# Substitutions in a minibinder against a Campylobacter UbiX family flavin prenyltransferase

The target is a UbiX family flavin prenyltransferase from Campylobacter.

Target sequence: MKILLGISGSSNVNLGLKLLKHLEQESFKTFCILTKGAKLSFYSENCKDLELLCKEEFKKTFFFDDDDLSAAVSSGSFKIDKTIIAPCSISTLAKIHSGFADTLLTRACAVALKERKKLILAVREMPFSTLNLEHMAKLSSLGVIIAPPVYATYPKINALEDIDNFIIGKWLDLLDIEHNLYNRWEKLK

Starting binder sequence: SNKDEKKLFKNIEQKKGKEVKDAMLKIGRKVSRKVSRDPELLEKFDISYINDFVVLGGKFANIKNLSEKEKKENLAKVEELLAIFVKYGVLDSN

Co-folded model of the target and the binder:
Amino acid sequence: MKILLGISGSSNVNLGLKLLKHLEQESFKTFCILTKGAKLSFYSENCKDLELLCKEEFKKTFFFDDDDLSAAVSSGSFKIDKTIIAPCSISTLAKIHSGFADTLLTRACAVALKERKKLILAVREMPFSTLNLEHMAKLSSLGVIIAPPVYATYPKINALEDIDNFIIGKWLDLLDIEHNLYNRWEKLK
Amino acid sequence: SNKDEKKLFKNIEQKKGKEVKDAMLKIGRKVSRKVSRDPELLEKFDISYINDFVVLGGKFANIKNLSEKEKKENLAKVEELLAIFVKYGVLDSN
């Protein structure tokens, strides 16, 4: 099984990196694309080079360059089984909706759509504009999963890490990956 | 390729840490793109070679703060990884 993680330019790129840590512990092949916006946002918030940090920490993950449209992931024959973008910027959402596949990540998403492969967009924005909602509604009607980084308090949130674990746990559920990151509602009563 | 490698070693010899880091990132990106375009290499090539090379570039950024032992060890690793890239045909030998 092959999973593609896109990390796009919005706040909280670290949440995408935490997801990647969980994906890399699995037996499947993990691929990642970091957008230019993700690198800029991460540097602005953390004063660190995202690409170097990722290559030091994630030794089992292959990182594609977002500007390399000749990469294998641009073709349906490479057979990415599941694609998640976490976080997903409003810009990336709009490009996917419109079929404007000018980057490797947006091209890989276009391939996932035409091949009817699982595509999950963890859209991060507050508030949503009407345009954002229309894009999400249309993509949802095409079978795309819209999974914003939203949390609940029923798992007894005591620290920021508990919030992250809930959100990542929900994304892992959508990817059909077993985990124990949060207490499920059913087990609480 | 060969020009990039000669420039890399010249920058190491001259202790130009930022230039060494930048040159190693450029080589690492070139190798990564070659692997990324070949599904067979994506299955067989040990991606840790690329990641280790890029991480080594970060270590050379502060080359003036490295001991002579550390510099010698890091240089030997650079040479080893470059030879691996050439062996797999993901970096030109000339």

Every structure and binding effect described here is computed rather than measured.

## Step 1: I50D

The I50D mutant should, by prediction, bind the target far less avidly than the starting design. In the binder's fourth helix, I50 only grazes the target's F62, yet with aspartate there the binder has no reliable placement on the target. A likely reason is that a charge is costly in a nonpolar setting, whether at the interface or within the binder's own fold. The starting sequence remains the working design.

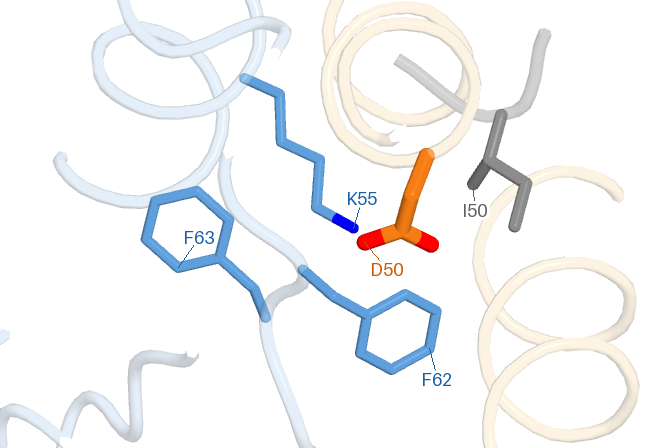
I50D overlaid on the earlier design's pose, with the old side chain in gray, the new one in orange, and target K55, F62 and F63 in blue. Here and below, any dashes link polar atoms that lie close in one sampled model; only those that persist from model to model count as bonds in the text.

## Step 2: S32P

The S32P variant shows reduced predicted binding. In the binder's second helix, S32 lightly brushes target F62 and F63, whereas proline makes no lasting contact. Elsewhere, binder E43 gains a backbone hydrogen bond to target K29, and binder R29 loses its salt bridge to target E51. Proline lacks both a hydroxyl and a backbone amide hydrogen, so it may unsettle the helix while offering the target little. Serine stays.

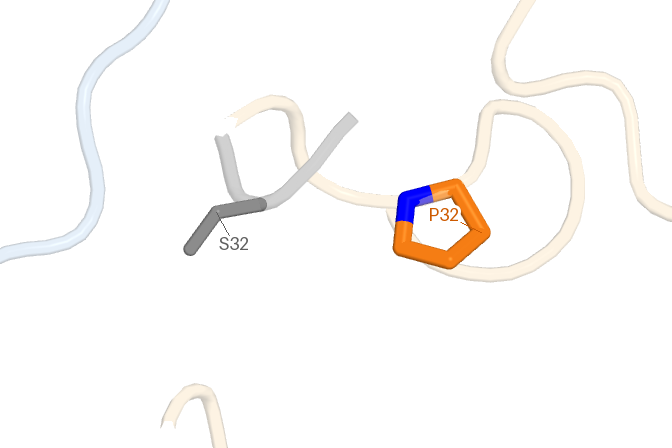
S32P, with the old binder overlaid on the new pose and no target residue near enough to draw.

## Step 3: I47Y

For I47Y, the computed change in binding is a large increase. The binder's I47, in the fourth helix, rests against target K60, T61 and F62, and tyrosine keeps T61 and F62. Binder N51 gains a hydrogen bond to the backbone of target T61, and binder E43 gains a backbone hydrogen bond to target K29. The salt bridge from binder R29 to target E51 disappears.

The broad ring may fit the surface around F62 better than a branched aliphatic side chain, though the contacts alone do not explain the size of the gain. I47Y enters the working design.

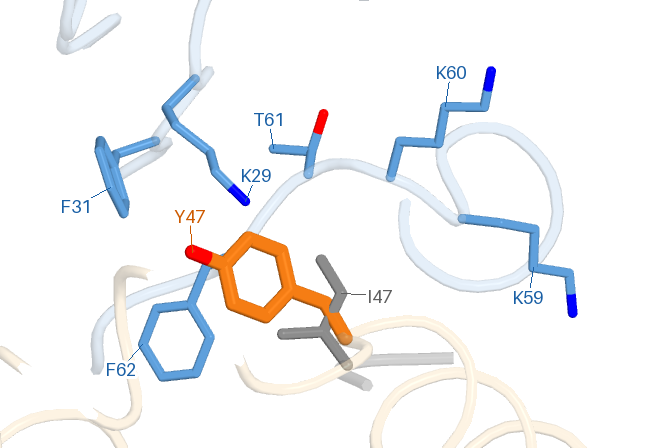
I47Y beside target K29, F31, K59, K60, T61 and F62.

## Step 4: V55A

With V55A, the binder is predicted to outperform the working design. Valine at this fourth-helix position touches target K55 and E56, while alanine touches only E56. Binder S32 also gains a hydrogen bond to the backbone of target F63. Alanine favors a helix more than valine does, and its smaller size may let the binder settle more comfortably. V55A is carried forward alongside I47Y.

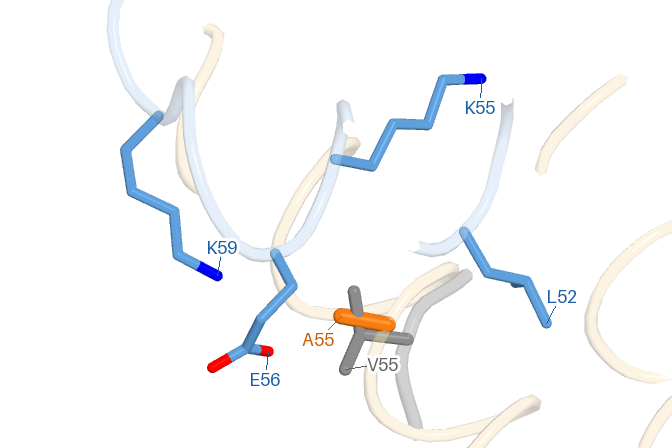
V55A with target L52, K55, E56 and K59.

## Step 5: S48T

Introduced into the working design, S48T produces essentially no net change in modelled binding. In the binder's fourth helix, either residue lies against target K59 and shares a backbone-to-backbone hydrogen bond with it. Threonine also reaches target K60. Binder P39 picks up target A72 and S77, while binder K21 loses its salt bridge to target D49 and binder D52 its packing against K59.

A main-chain bond needs no particular side chain, which may explain the tolerance. The working design keeps serine.

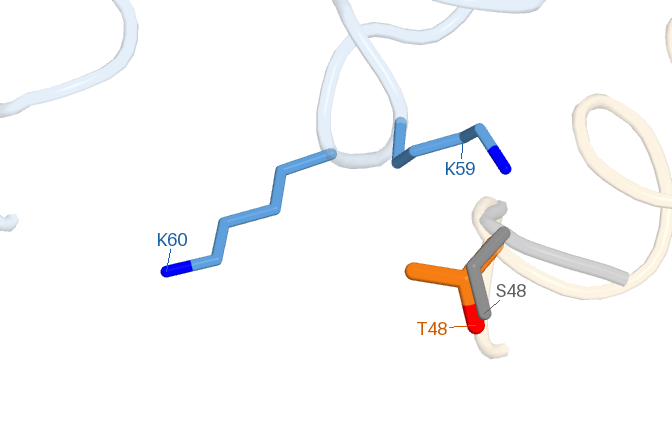
S48T next to target K59 and K60.

## Step 6: V35W

The V35W variant's predicted affinity sinks far below that of the working design. Binder V35, in the second helix, sits against target F62, and the tryptophan variant yields no dependable model of the complex. Both side chains are hydrophobic, so size is the likely problem: an indole may not fit the space that valine fills. The substitution is dropped.

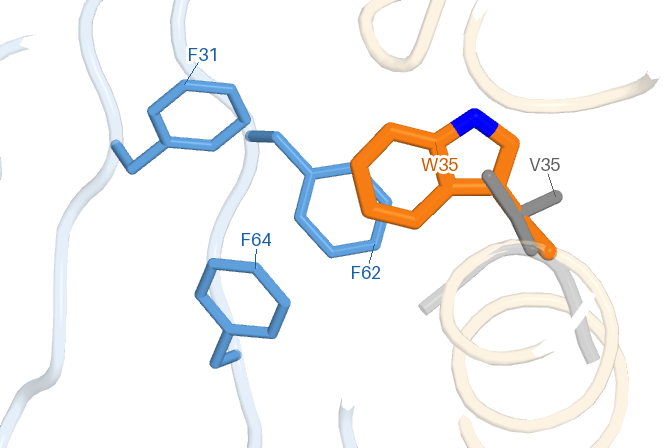
V35W placed on the earlier design's pose, with target F31, F62 and F64.

## Step 7: P39I

The P39I mutant is expected to bind about as well as the working design. Binder P39, in the third helix, has only glancing contact with target A72 and F78. Isoleucine lies against target S77 and F78, and binder R29 gains a salt bridge to target D65. These additions bring no clear advantage, perhaps because the position lies at the rim of the interface. Proline is retained.

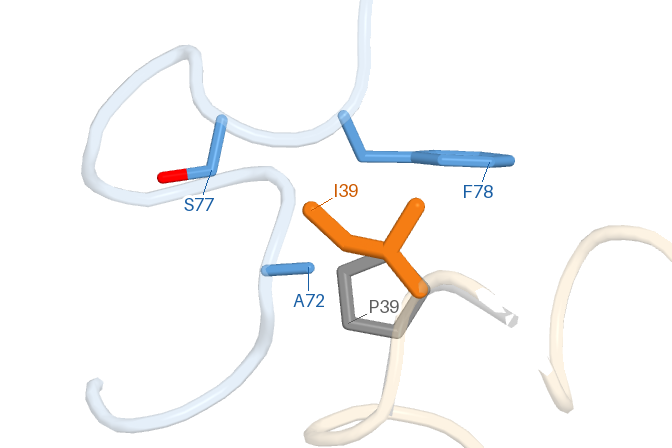
P39I near target A72, S77 and F78.

## Step 8: G58V

The G58V variant shows largely unchanged predicted binding. Glycine in the binder's fourth helix scarcely reaches target L52, and valine makes fuller contact. Binder R29 gains a salt bridge to target E51, and binder P39 meets target A72. In exchange, binder K21 loses its salt bridge to target D49, and binder S32 and N51 lose their contacts with target F63. The gains and losses may cancel, and G58V is not adopted.

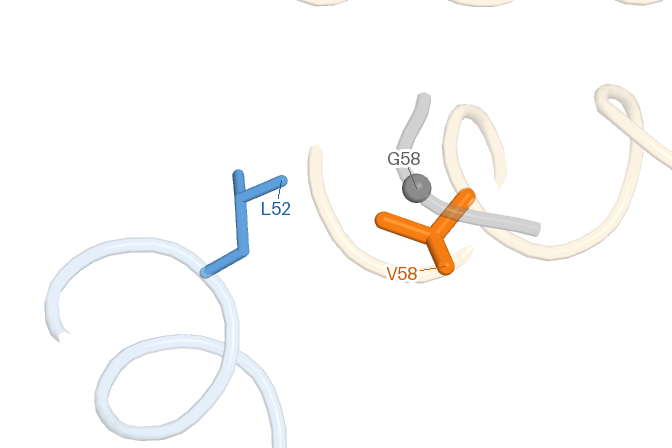
G58V beside target L52.

## Step 9: Y47I

For Y47I, the computed change in binding is a large decrease. Restoring isoleucine to the binder's fourth helix preserves contact with target T61 and F62 but gives up K60. Binder S32 and N51 lose their hold on target F63, while binder R29 pairs with target E51.

Together with step 3, this shows that tyrosine is favored with either valine or alanine at binder position 55. Contact with target K60 is unlikely to be the reason, since it is lost in both directions; the ring's fit is a more consistent inference. Y47 stays.

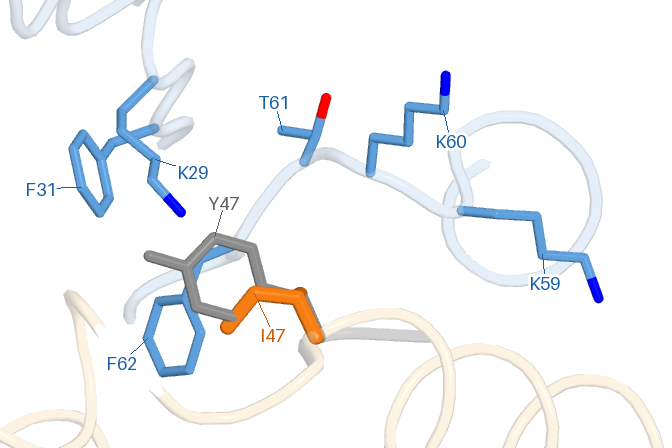
Y47I among target K29, F31, K59, K60, T61 and F62.

## Step 10: K64E

With K64E, the binder is predicted to perform like the working design. The position lies in a binder loop, where neither lysine nor glutamate keeps contact with the target. That probably explains why even a charge reversal matters so little. Lysine is kept.

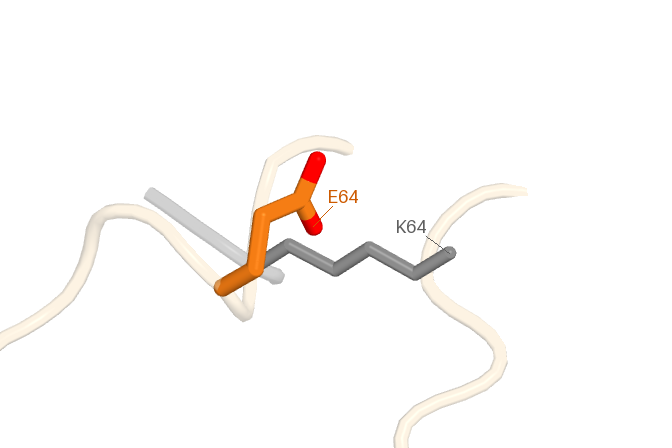
K64E, with no target residue close enough to show.

## Step 11: L42R

Introduced into the working design, L42R produces a large loss in modelled binding. From the binder's third helix, L42 nestles among target F62, F64 and F78. With arginine, no convincing bound arrangement emerges. This aromatic cluster suits a compact hydrocarbon, and it would probably force a long, charged side chain to shed water with little compensation. Leucine remains.

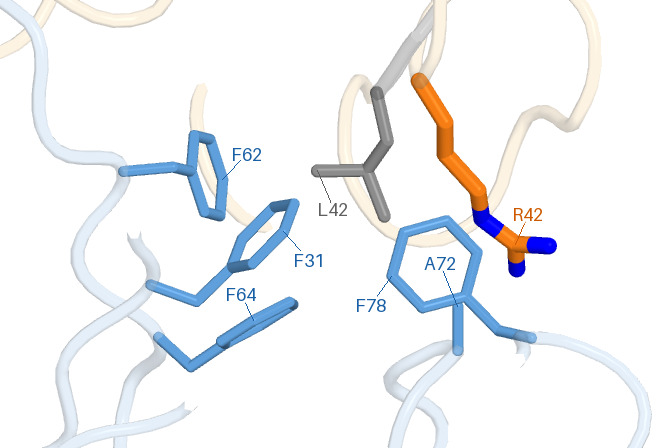
L42R superimposed on the earlier design's pose, with target F31, F62, F64, A72 and F78.

## Step 12: R33Y

The R33Y variant's affinity is expected to fall below that of the working design. Binder R33, in the second helix, lies along target D65 and D68 and forms salt bridges with D65 and D67. Tyrosine keeps the packing and hydrogen-bonds to D65, but cannot replace the charge pairing, which is the likely cost at this acidic loop.

Elsewhere, binder R37 trades packing for a hydrogen bond at target S70, and binder R29 pairs with target E51. The links from binder K21 and S32 to target D49 and F63, respectively, are lost. Arginine is retained.

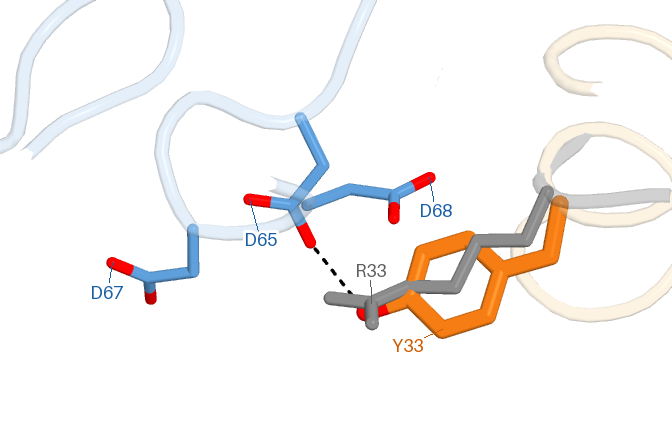
R33Y facing target D65, D67 and D68.

## Step 13: S32D

The S32D mutant is predicted to bind less avidly than the working design. In the binder's second helix, serine's hydrogen bond to the backbone of target F63 gives way to a salt bridge with target K55, but aspartate also sits near the negative charge of target E51. Binder R33 loses its packing against target D65 and its salt bridge to D67, and binder N51 parts from target F63. Binder R29 gains a salt bridge to target E51.

Repulsion and disturbed neighbors may outweigh the new pairings. Since proline also fares worse, the site appears to suit a small, neutral residue that a helix can accommodate, and S32 stays.

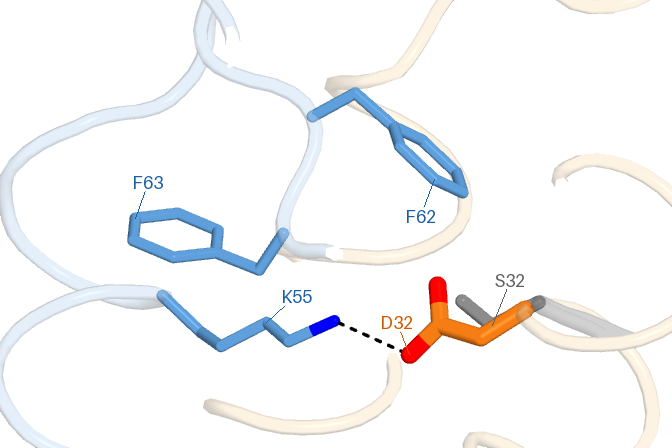
S32D with target K55, F62 and F63.

## Step 14: N51H

The N51H variant shows reduced computed binding. Binder N51, in the fourth helix, contacts target K55, K59 and F63 and hydrogen-bonds to the backbone of F58, K59 and T61. Histidine keeps the packing, but of those bonds only the one to T61.

Binder S32 and S48 also lose their hydrogen bonds to the target's backbone, and binder R33 its packing against target D65, while binder R29 pairs with target E51. The ring probably cannot reproduce the bonding geometry of asparagine's amide. N51H is set aside.

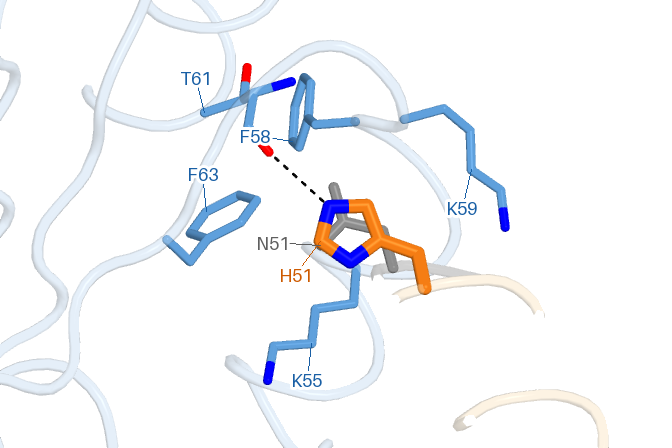
N51H beside target K55, F58, K59, T61 and F63.

## Step 15: E43D

For E43D, the predicted change in binding is negligible. In the binder's third helix, both acids form a salt bridge with target K2 and a backbone hydrogen bond to target K29. Aspartate additionally touches target F78. The shorter side chain apparently does the same job, and the working design keeps glutamate.

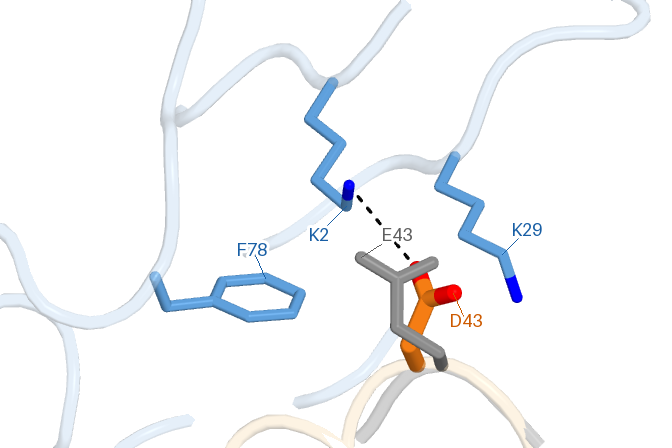
E43D near target K2, K29 and F78.

## Step 16: S36R

With S36R, the binder is predicted to underperform the working design by a wide margin. Binder S36, in the second helix, tucks against target F62 and F64, hydrogen-bonds to D68 and shares a main-chain hydrogen bond with A72. The arginine variant cannot be placed on the target with confidence. Although acidic target residues are nearby, the backbones probably approach too closely to admit so long a side chain. Serine is kept.

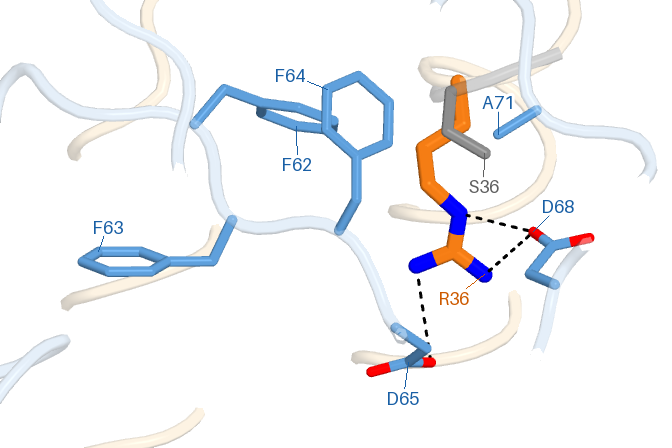
S36R overlaid on the earlier design's pose, with target F62, F63, F64, D65, D68 and A71.

## Step 17: N51Q

Introduced into the working design, N51Q produces a large loss in predicted binding. Glutamine at this fourth-helix position still touches target K55 and K59 and bonds to the backbone of F58 and T61, but loses the bond to K59 and the contact with F63. Binder K21, S32 and S48 lose, respectively, a salt bridge to target D49, a hydrogen bond to F63 and packing against K59. Binder R29 again pairs with target E51.

As with histidine, a larger residue seems to fit this loop poorly, though the contacts do not clearly explain why glutamine costs more. Asparagine stays.

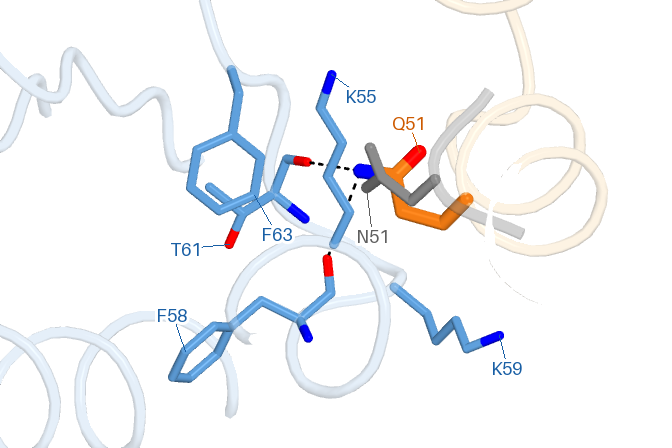
N51Q with target K55, F58, K59, T61 and F63.

## The final design: I47Y+V55A

The best design in the series is I47Y+V55A. It is predicted to bind far better than the start, and its interface is modelled with confidence.

Final binder sequence: SNKDEKKLFKNIEQKKGKEVKDAMLKIGRKVSRKVSRDPELLEKFDYSYINDFVALGGKFANIKNLSEKEKKENLAKVEELLAIFVKYGVLDSN

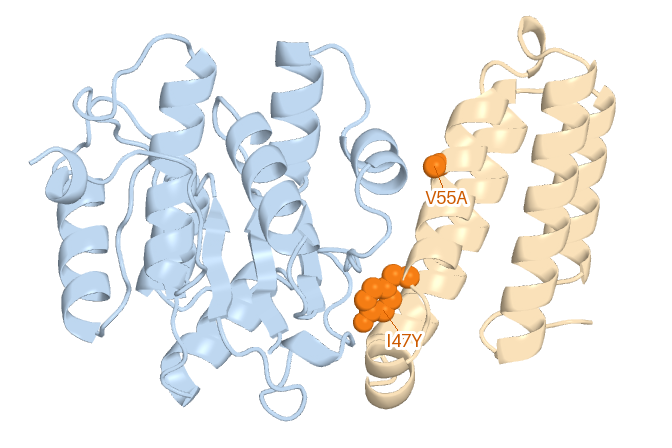
The whole final complex, with the target in pale blue, the binder in pale orange, and the I47Y+V55A side chains as orange spheres.

## What this target wants from a binder

The predictions favor a closely fitted nonpolar surface around target F62, extending to F64 and F78. On the binder, this means valine at 35, leucine at 42, isoleucine at 50 and, strongly, tyrosine over isoleucine at 47. Charge at 42 or 50 and great bulk at 35 are best avoided.

Around that patch, they favor short polar side chains. Binder S32 and N51 bond to the target's loop backbone, and binder S36 fits where the chains draw close. Proline or aspartate at 32, arginine at 36, and histidine or even the closely related glutamine at 51 all lower predicted binding. Binder position 33 does better with arginine than tyrosine opposite target D65 and D67, and binder position 55 with alanine than valine.

Binder positions 39, 43, 48, 58 and 64 tolerate the substitutions tried, without clear benefit. An added contact is no guarantee of progress: the salt bridge from binder R29 to target E51 appears in several poorer variants. The predictions favor preserving the hydrophobic fit and the backbone hydrogen bonds over collecting extra contacts elsewhere.